Substitutions in a minibinder against a DUF2141 domain-containing protein

The target is a DUF2141 domain-containing protein from Flavobacteriaceae.

Target sequence: MKTIAILFSLFLCNLALAQTENSGNIRVSVDNIASEEGKVYFALFNEDNFLKQAPVKGEVSEIKDGVAMVTFSEIPPGTYAVTAYHDKNGNQRMDFESNGMPTEDYGVSNNQMNLYGPPIWEDAKFNFDGEKKEVNLRF

Starting binder sequence: QPRHLSRKEKLKIQLDWLEVEHNLYKKARPYIKDKKDKANSLQRIKTTKKQYEEVYQQYLKAPN

Co-folded model of the target and the binder:
Amino acid sequence: MKTIAILFSLFLCNLALAQTENSGNIRVSVDNIASEEGKVYFALFNEDNFLKQAPVKGEVSEIKDGVAMVTFSEIPPGTYAVTAYHDKNGNQRMDFESNGMPTEDYGVSNNQMNLYGPPIWEDAKFNFDGEKKEVNLRF
Amino acid sequence: QPRHLSRKEKLKIQLDWLEVEHNLYKKARPYIKDKKDKANSLQRIKTTKKQYEEVYQQYLKAPN
Repeated sequence: MKTIAILFSLFLCNLALAQTENSGNIRVSVDNIASEEGKVYFALFNEDNFLKQAPVKGEVSEIKDGVAMVTFSEIPPGTYAVTAYHDKNGNQRMDFESNGMPTEDYGVSNNQMNLYGPPIWEDAKFNFDGEKKEVNLRF
Repeated sequence: QPRHLSRKEKLKIQLDWLEVEHNLYKKARPYIKDKKDKANSLQRIKTTKKQYEEVYQQYLKAPN
């Protein structure tokens, strides 16, 4: 079910854009995908929700020629992080390597690996000025 | 170089990742339009929760 808050945000952003130009697009891509099976899930976070609560926005991309990409639009200025997850075959249990890390491909903004768990906010964060940002993730 | 991890530390890493995956599917589900993908997301939400509970019991029993 879509939230009323998202619909209101789209309406208010359109009205506000006539009076301000302080929101923009964050384009996110992964271009090193080895398998074209499944889909890539992208999530946009801020500091308050990074990997602990619901993301600000989520998008899903098909994979074409080893590339997946999405655009998060109408994003106000702020500090964000983005993650990508390649879901190859849905419904299966999460499998782990011997070191405790998942076997499925994950990416995070700034491409800095955390060897002891999920990405850390301080490593993943980037500033967005409300205009245009391109973020490339690697698996 | 990563240091050697205890069994309890490895299980904690698994718990952290299960929480990330659970939250991802739970919050993405309202925006999934394909009927198969929407059904699959619900199953993944249930499976990650169950898996978390199982791993958590192992974590509690594991030596540091």

No experiment stands behind the structures or binding outcomes here; both are computed predictions.

Trial 1. The way I see it, I13R is a predicted loss for binding. In the binder's first helix, I13 rests against target G100, M101 and Y116. Arginine hydrogen-bonds to the backbone of target N99 and L115 but gives up M101, while binder P2 loses target L115 and binder R3 loses target Y116. The new bonds apparently do not repay the loosening of the binder's N-terminal loop.

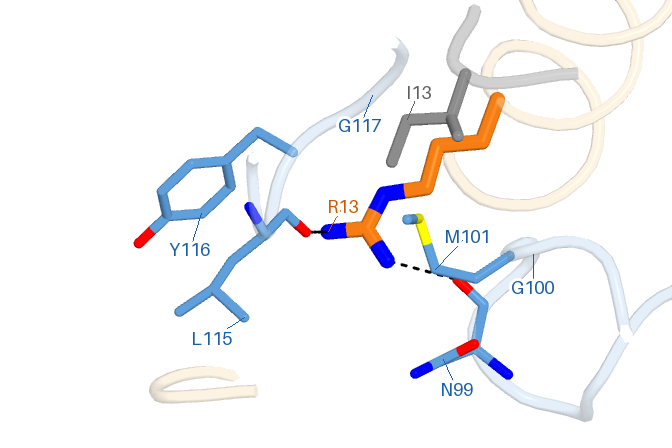
I13R beside target N99, G100, M101, L115 and Y116, with the old side chain gray, the new one orange and target residues blue. Throughout, dashed lines are the polar contacts of just the one model drawn; the text goes by what most predictions agree on, which may be fewer bonds.

Trial 2. Introduced into this binder, K33Y is a neutral change for predicted binding. Neither lysine nor tyrosine at this loop position keeps a lasting contact with the target, which probably explains the indifference. The baseline keeps K33.

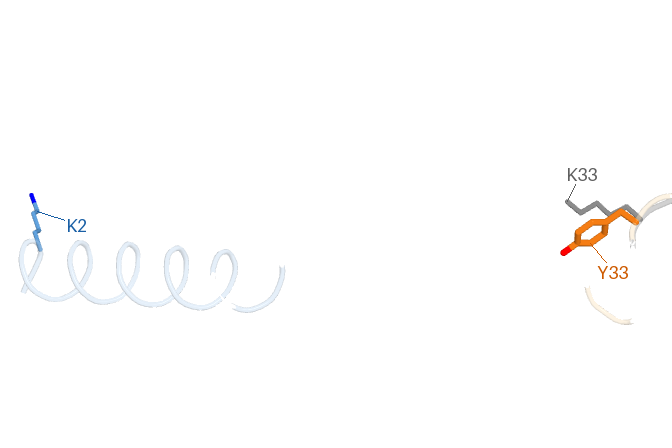
K33Y, with target K2 drawn.

Trial 3. The predicted binding outcome for W17I, against the baseline, is a loss. W17, in the first helix, spreads its indole across target M94, M101, P102, Y106, G117, P118 and P119. The isoleucine variant cannot be placed reliably, so its contacts are unknown. A small branched side chain probably cannot cover this broad, proline-rich surface.

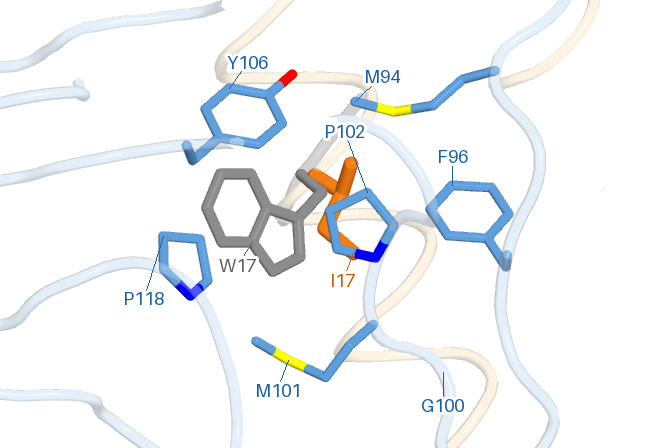
W17I laid onto the earlier pose, among target M94, M101, P102, Y106 and P118.

Trial 4. As I read it, Q43E is a non-event for predicted binding. Glutamine and glutamate at this second-helix position both touch target N91. The added charge finds no salt-bridge partner, and the baseline keeps Q43.

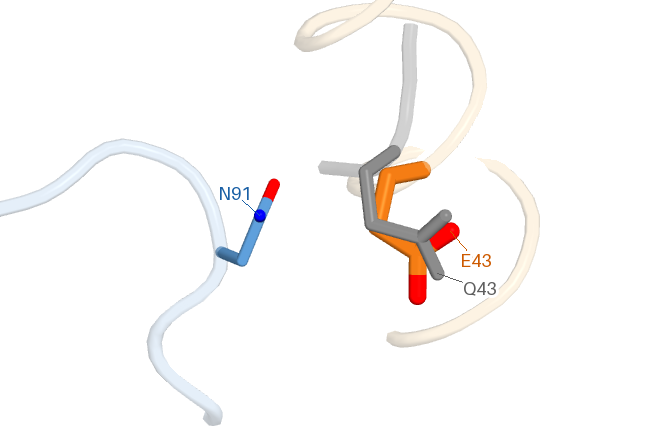
Q43E next to target N91.

Trial 5. In this binder, L18I is predicted to be neutral for binding. Both isomers lie against target M94 and F96 from the first helix, although binder W17 loses its contact with M94 in the variant. This hydrophobic patch seems to accept either shape. L18 stays.

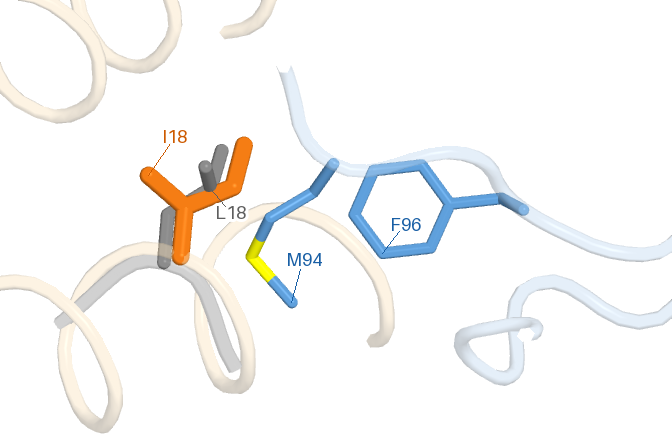
L18I against target M94 and F96.

Trial 6. For Q14M with E19Y, the predicted binding outcome is a loss against the baseline. The binder adopts a different pose. Q14 lies against target F96 and G100, whereas M14 meets target A54. E19 has no regular partner, whereas Y19 reaches target M94 and F96 and hydrogen-bonds to the D95 backbone. The first helix seems to settle into a poorer arrangement, but neither substitution can be blamed alone.

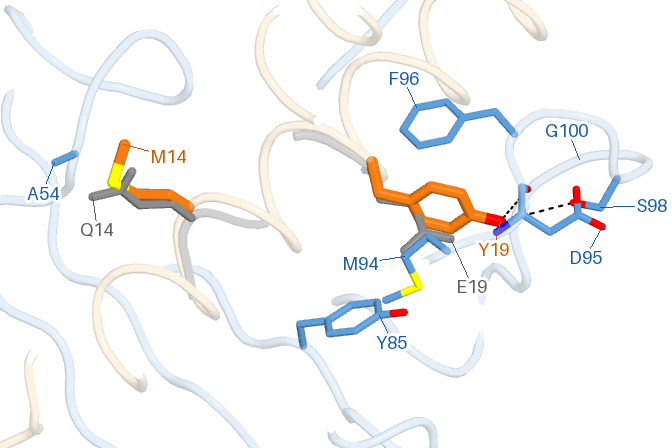
E19Y and Q14M, with the old binder laid onto the new pose, near target A54, M94, D95, F96 and G100.

Trial 7. I read I13W as a large predicted loss for binding. The contacts of I13 with target G100, M101 and Y116 give way to a model with no dependable placement. Since arginine also does worse here, I infer that the space between these target loops suits a compact side chain better than a long or bulky one.

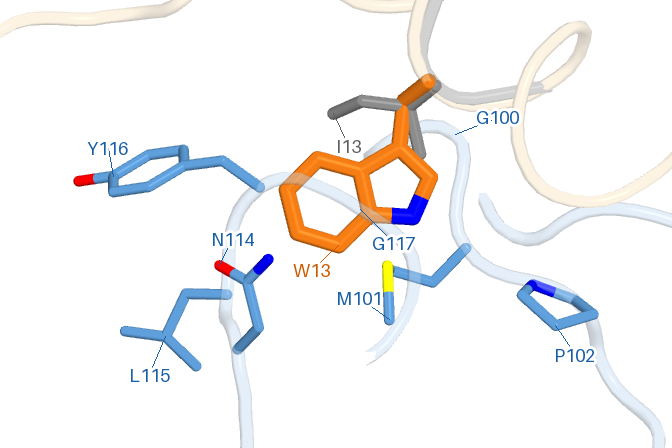
I13W laid onto the earlier pose, near target G100, M101, L115 and Y116.

Trial 8. Introduced together, L5Y and Y31H are a major setback for predicted binding. In the baseline, L5 of the N-terminal loop leans on target Y116, and Y31 of the first helix has no persistent partner. The variant's position on the target is uncertain. Disturbing the Y116 contact is a plausible cause, but the paired substitutions leave that unresolved.

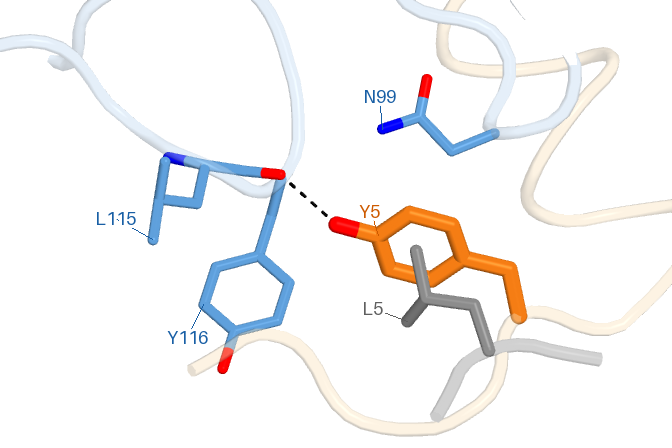
L5Y near target N99, L115 and Y116.

Trial 9. Measured against the baseline's prediction, the computed binding outcome for Q43T is a wash. Threonine touches target N91 just as glutamine and glutamate do, suggesting that this contact cares little about length or charge among these polar residues. Q43 stays.

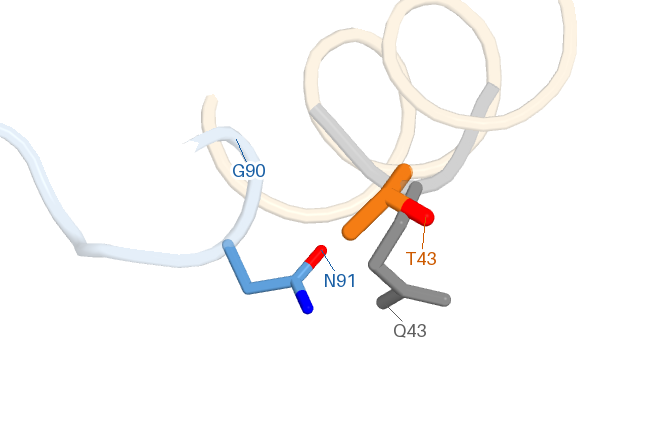
Q43T beside target G90 and N91.

Trial 10. To my eye, Y25L is a non-event for predicted binding. Y25, in the first helix, rests on target Y85 and hydrogen-bonds to target D87. Leucine holds neither contact, and binder W17 also loses target M94. The contacts do not explain why this costs so little. The baseline keeps Y25.

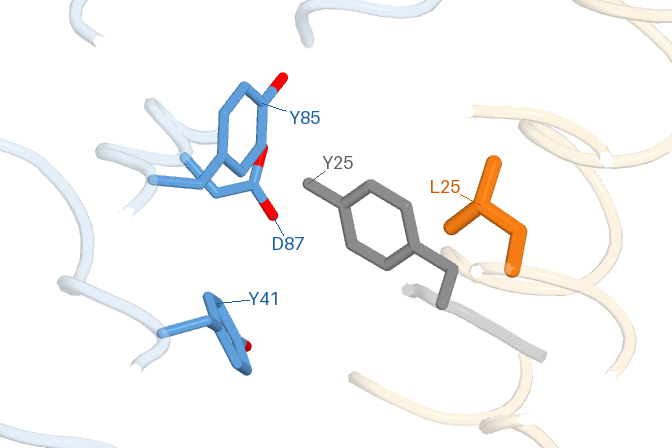
Y25L near target Y41, Y85 and D87.

Trial 11. Introduced into this binder, K27F and Q51E are a large improvement for predicted binding. In the first helix, K27 touches only target A54, while F27 lies along the loop of K52, Q53, A54 and P55. In the second helix, Q51 contacts target R93 and M94, with a hydrogen bond to the M94 backbone, whereas E51 forms a salt bridge with R93. The pose shifts: binder E21 also pairs with R93 and bonds to the M94 backbone, while binder K10 loses target N99 and binder I13 loses target G100 and M101. Broader ring contact and better charge pairing may both help, though their shares cannot be separated. Both substitutions enter the baseline.

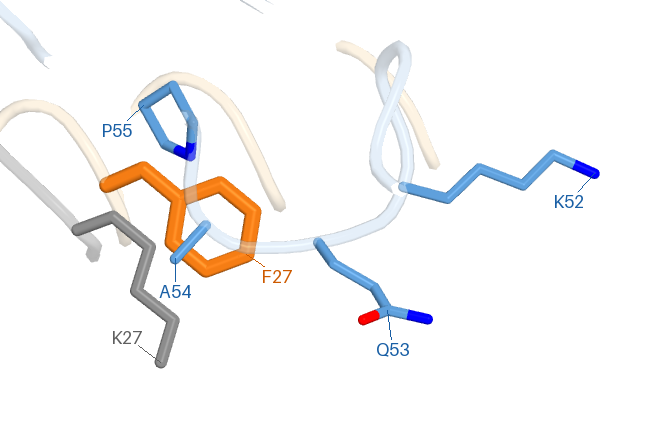
K27F along target K52, Q53, A54 and P55.

Trial 12. Relative to the new baseline, the predicted binding outcome for R44Y is a loss. From the second helix, R44 makes a salt bridge with target D87 and hydrogen-bonds to the backbone of G90 and Q92. Tyrosine touches target N91, Q92 and R93 and bonds to the N91 backbone, but cannot supply the charge. Binder L24 also loses target Y106, and binder Y25 loses target Y85 and M94. Contacts gained by binder K10, I13 and W17 apparently fail to compensate.

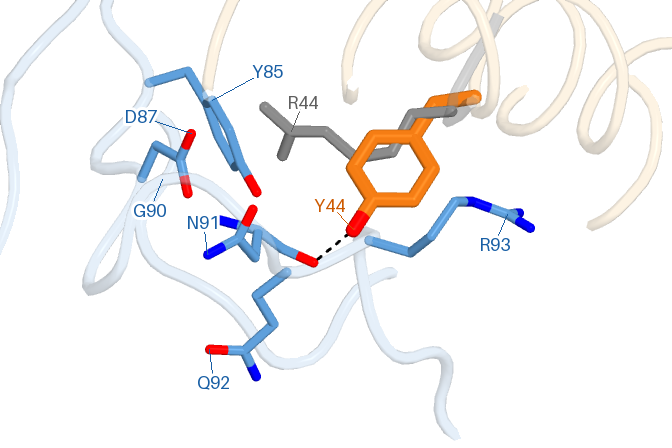
R44Y among target D87, G90, N91, Q92 and R93.

Trial 13. The way I see it, E21F is a predicted gain for binding. E21, in the first helix, has a salt bridge with target R93 and a hydrogen bond to the M94 backbone. Phenylalanine trades these for contact with target Y85, M94, E104 and Y106. The pose shifts, with binder K10 reaching target S98 and N99, while binder W17 loses target M94 and F96 and binder N23 loses its bond to the target K52 backbone. A ring probably suits the tyrosines and methionine better than a carboxylate does, and it removes a negative charge that lay near target E104 in the starting design. F21 joins the baseline.

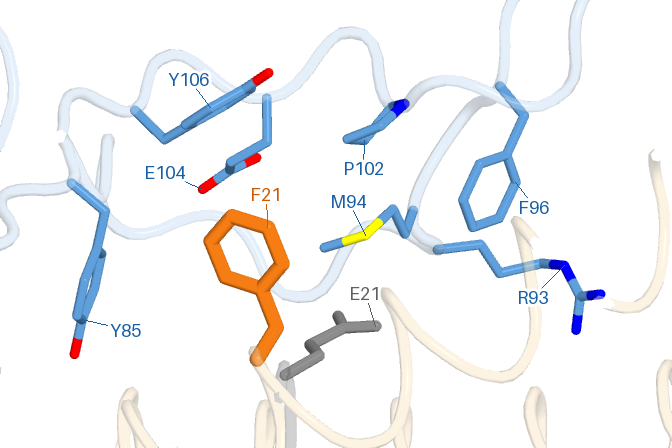
E21F among target Y85, R93, M94, E104 and Y106.

Trial 14. Placed in this binder, L24I is a setback for predicted binding. L24, in the first helix, meets target F45 and Y85. Isoleucine keeps Y85 and touches Y106 but misses F45. Among other changes, binder F21 exchanges target Y85 for P102, and binder K10 loses its bond to the target S98 backbone. Branching closer to the helix backbone may shorten the reach toward F45.

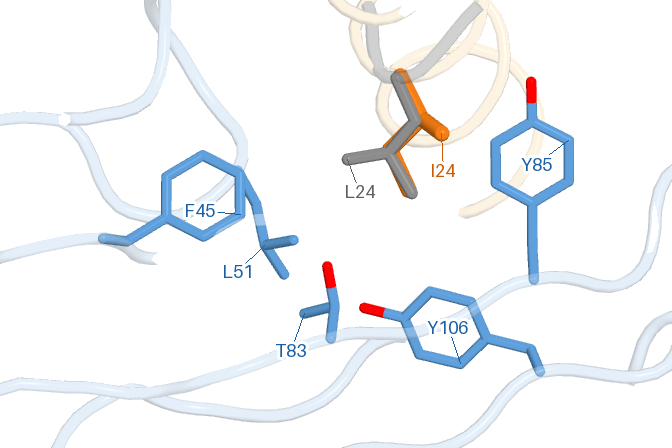
L24I near target F45, Y85 and Y106.

Trial 15. With the baseline as the comparison, the predicted binding outcome for F27Y is a wash. F27 now contacts target F45 as well as K52 through P55, and tyrosine retains Q53, A54 and P55. Binder N23 picks up target K52, while binder R44 swaps a salt bridge with target E104 for a bond to the Q92 backbone. Either ring seems adequate for this loop, and F27 stays.

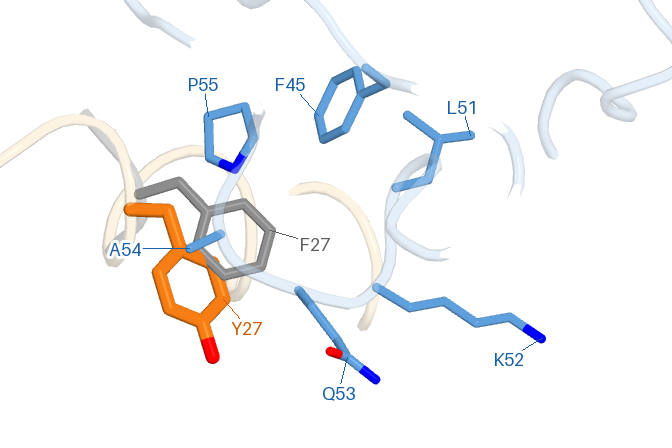
F27Y beside target F45, K52, Q53, A54 and P55.

Trial 16. As I see it, L24V is a predicted loss for binding. Valine keeps target Y85 but, like isoleucine, loses F45, and binder K10 lets go of target S98 and N99. Both β-branched replacements thus suggest that leucine's shape matters here, beyond hydrophobicity alone.

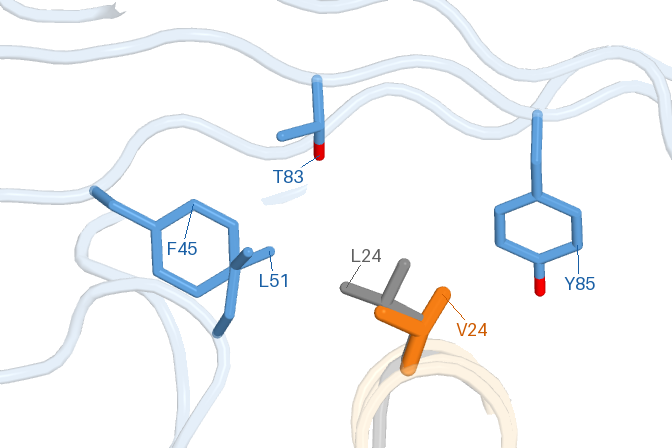
L24V near target F45, L51, T83 and Y85.

The best design overall is that of trial 13, carrying E21F, K27F and Q51E. It is predicted to bind far better than the starting design, with a confidently modelled interface.

Final binder sequence: QPRHLSRKEKLKIQLDWLEVFHNLYKFARPYIKDKKDKANSLQRIKTTKKEYEEVYQQYLKAPN

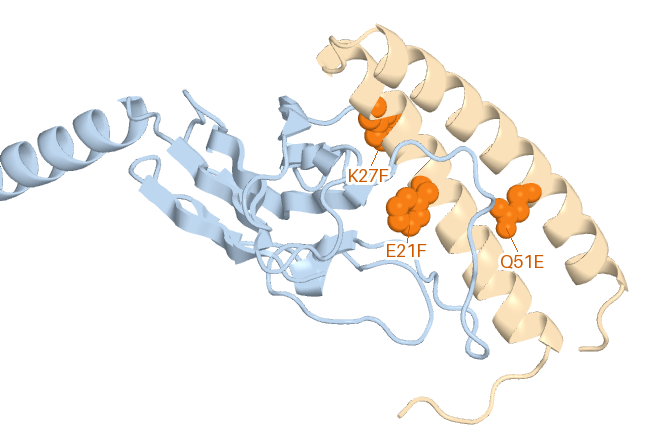
The final complex, with the target pale blue, the binder pale orange and the side chains that differ from the start as orange spheres.

For this target, the predictions favor an aromatic and hydrophobic face on the binder's first helix. They favor tryptophan at 17 over the target surface around P102, Y106 and P118, phenylalanine at 21 against target Y85, M94 and Y106, and leucine at 24 reaching target F45. Position 13 does best with compact isoleucine beside target G100 and Y116. At 27, phenylalanine or tyrosine serves along the target's K52–P55 loop, though the ring's benefit is seen only together with Q51E.

On the second helix, the predictions favor arginine at 44, paired with target D87 and E104. The best design also places E51 and E54 beside target R93, although their individual worth is untested. Binder positions 18, 25, 33 and 43 tolerate the replacements tried without gaining from them. The predictions argue against long or bulky residues at 13, shrinking W17, β-branching at 24, replacing the charge at 44 with tyrosine, and the pairs Q14M with E19Y and L5Y with Y31H.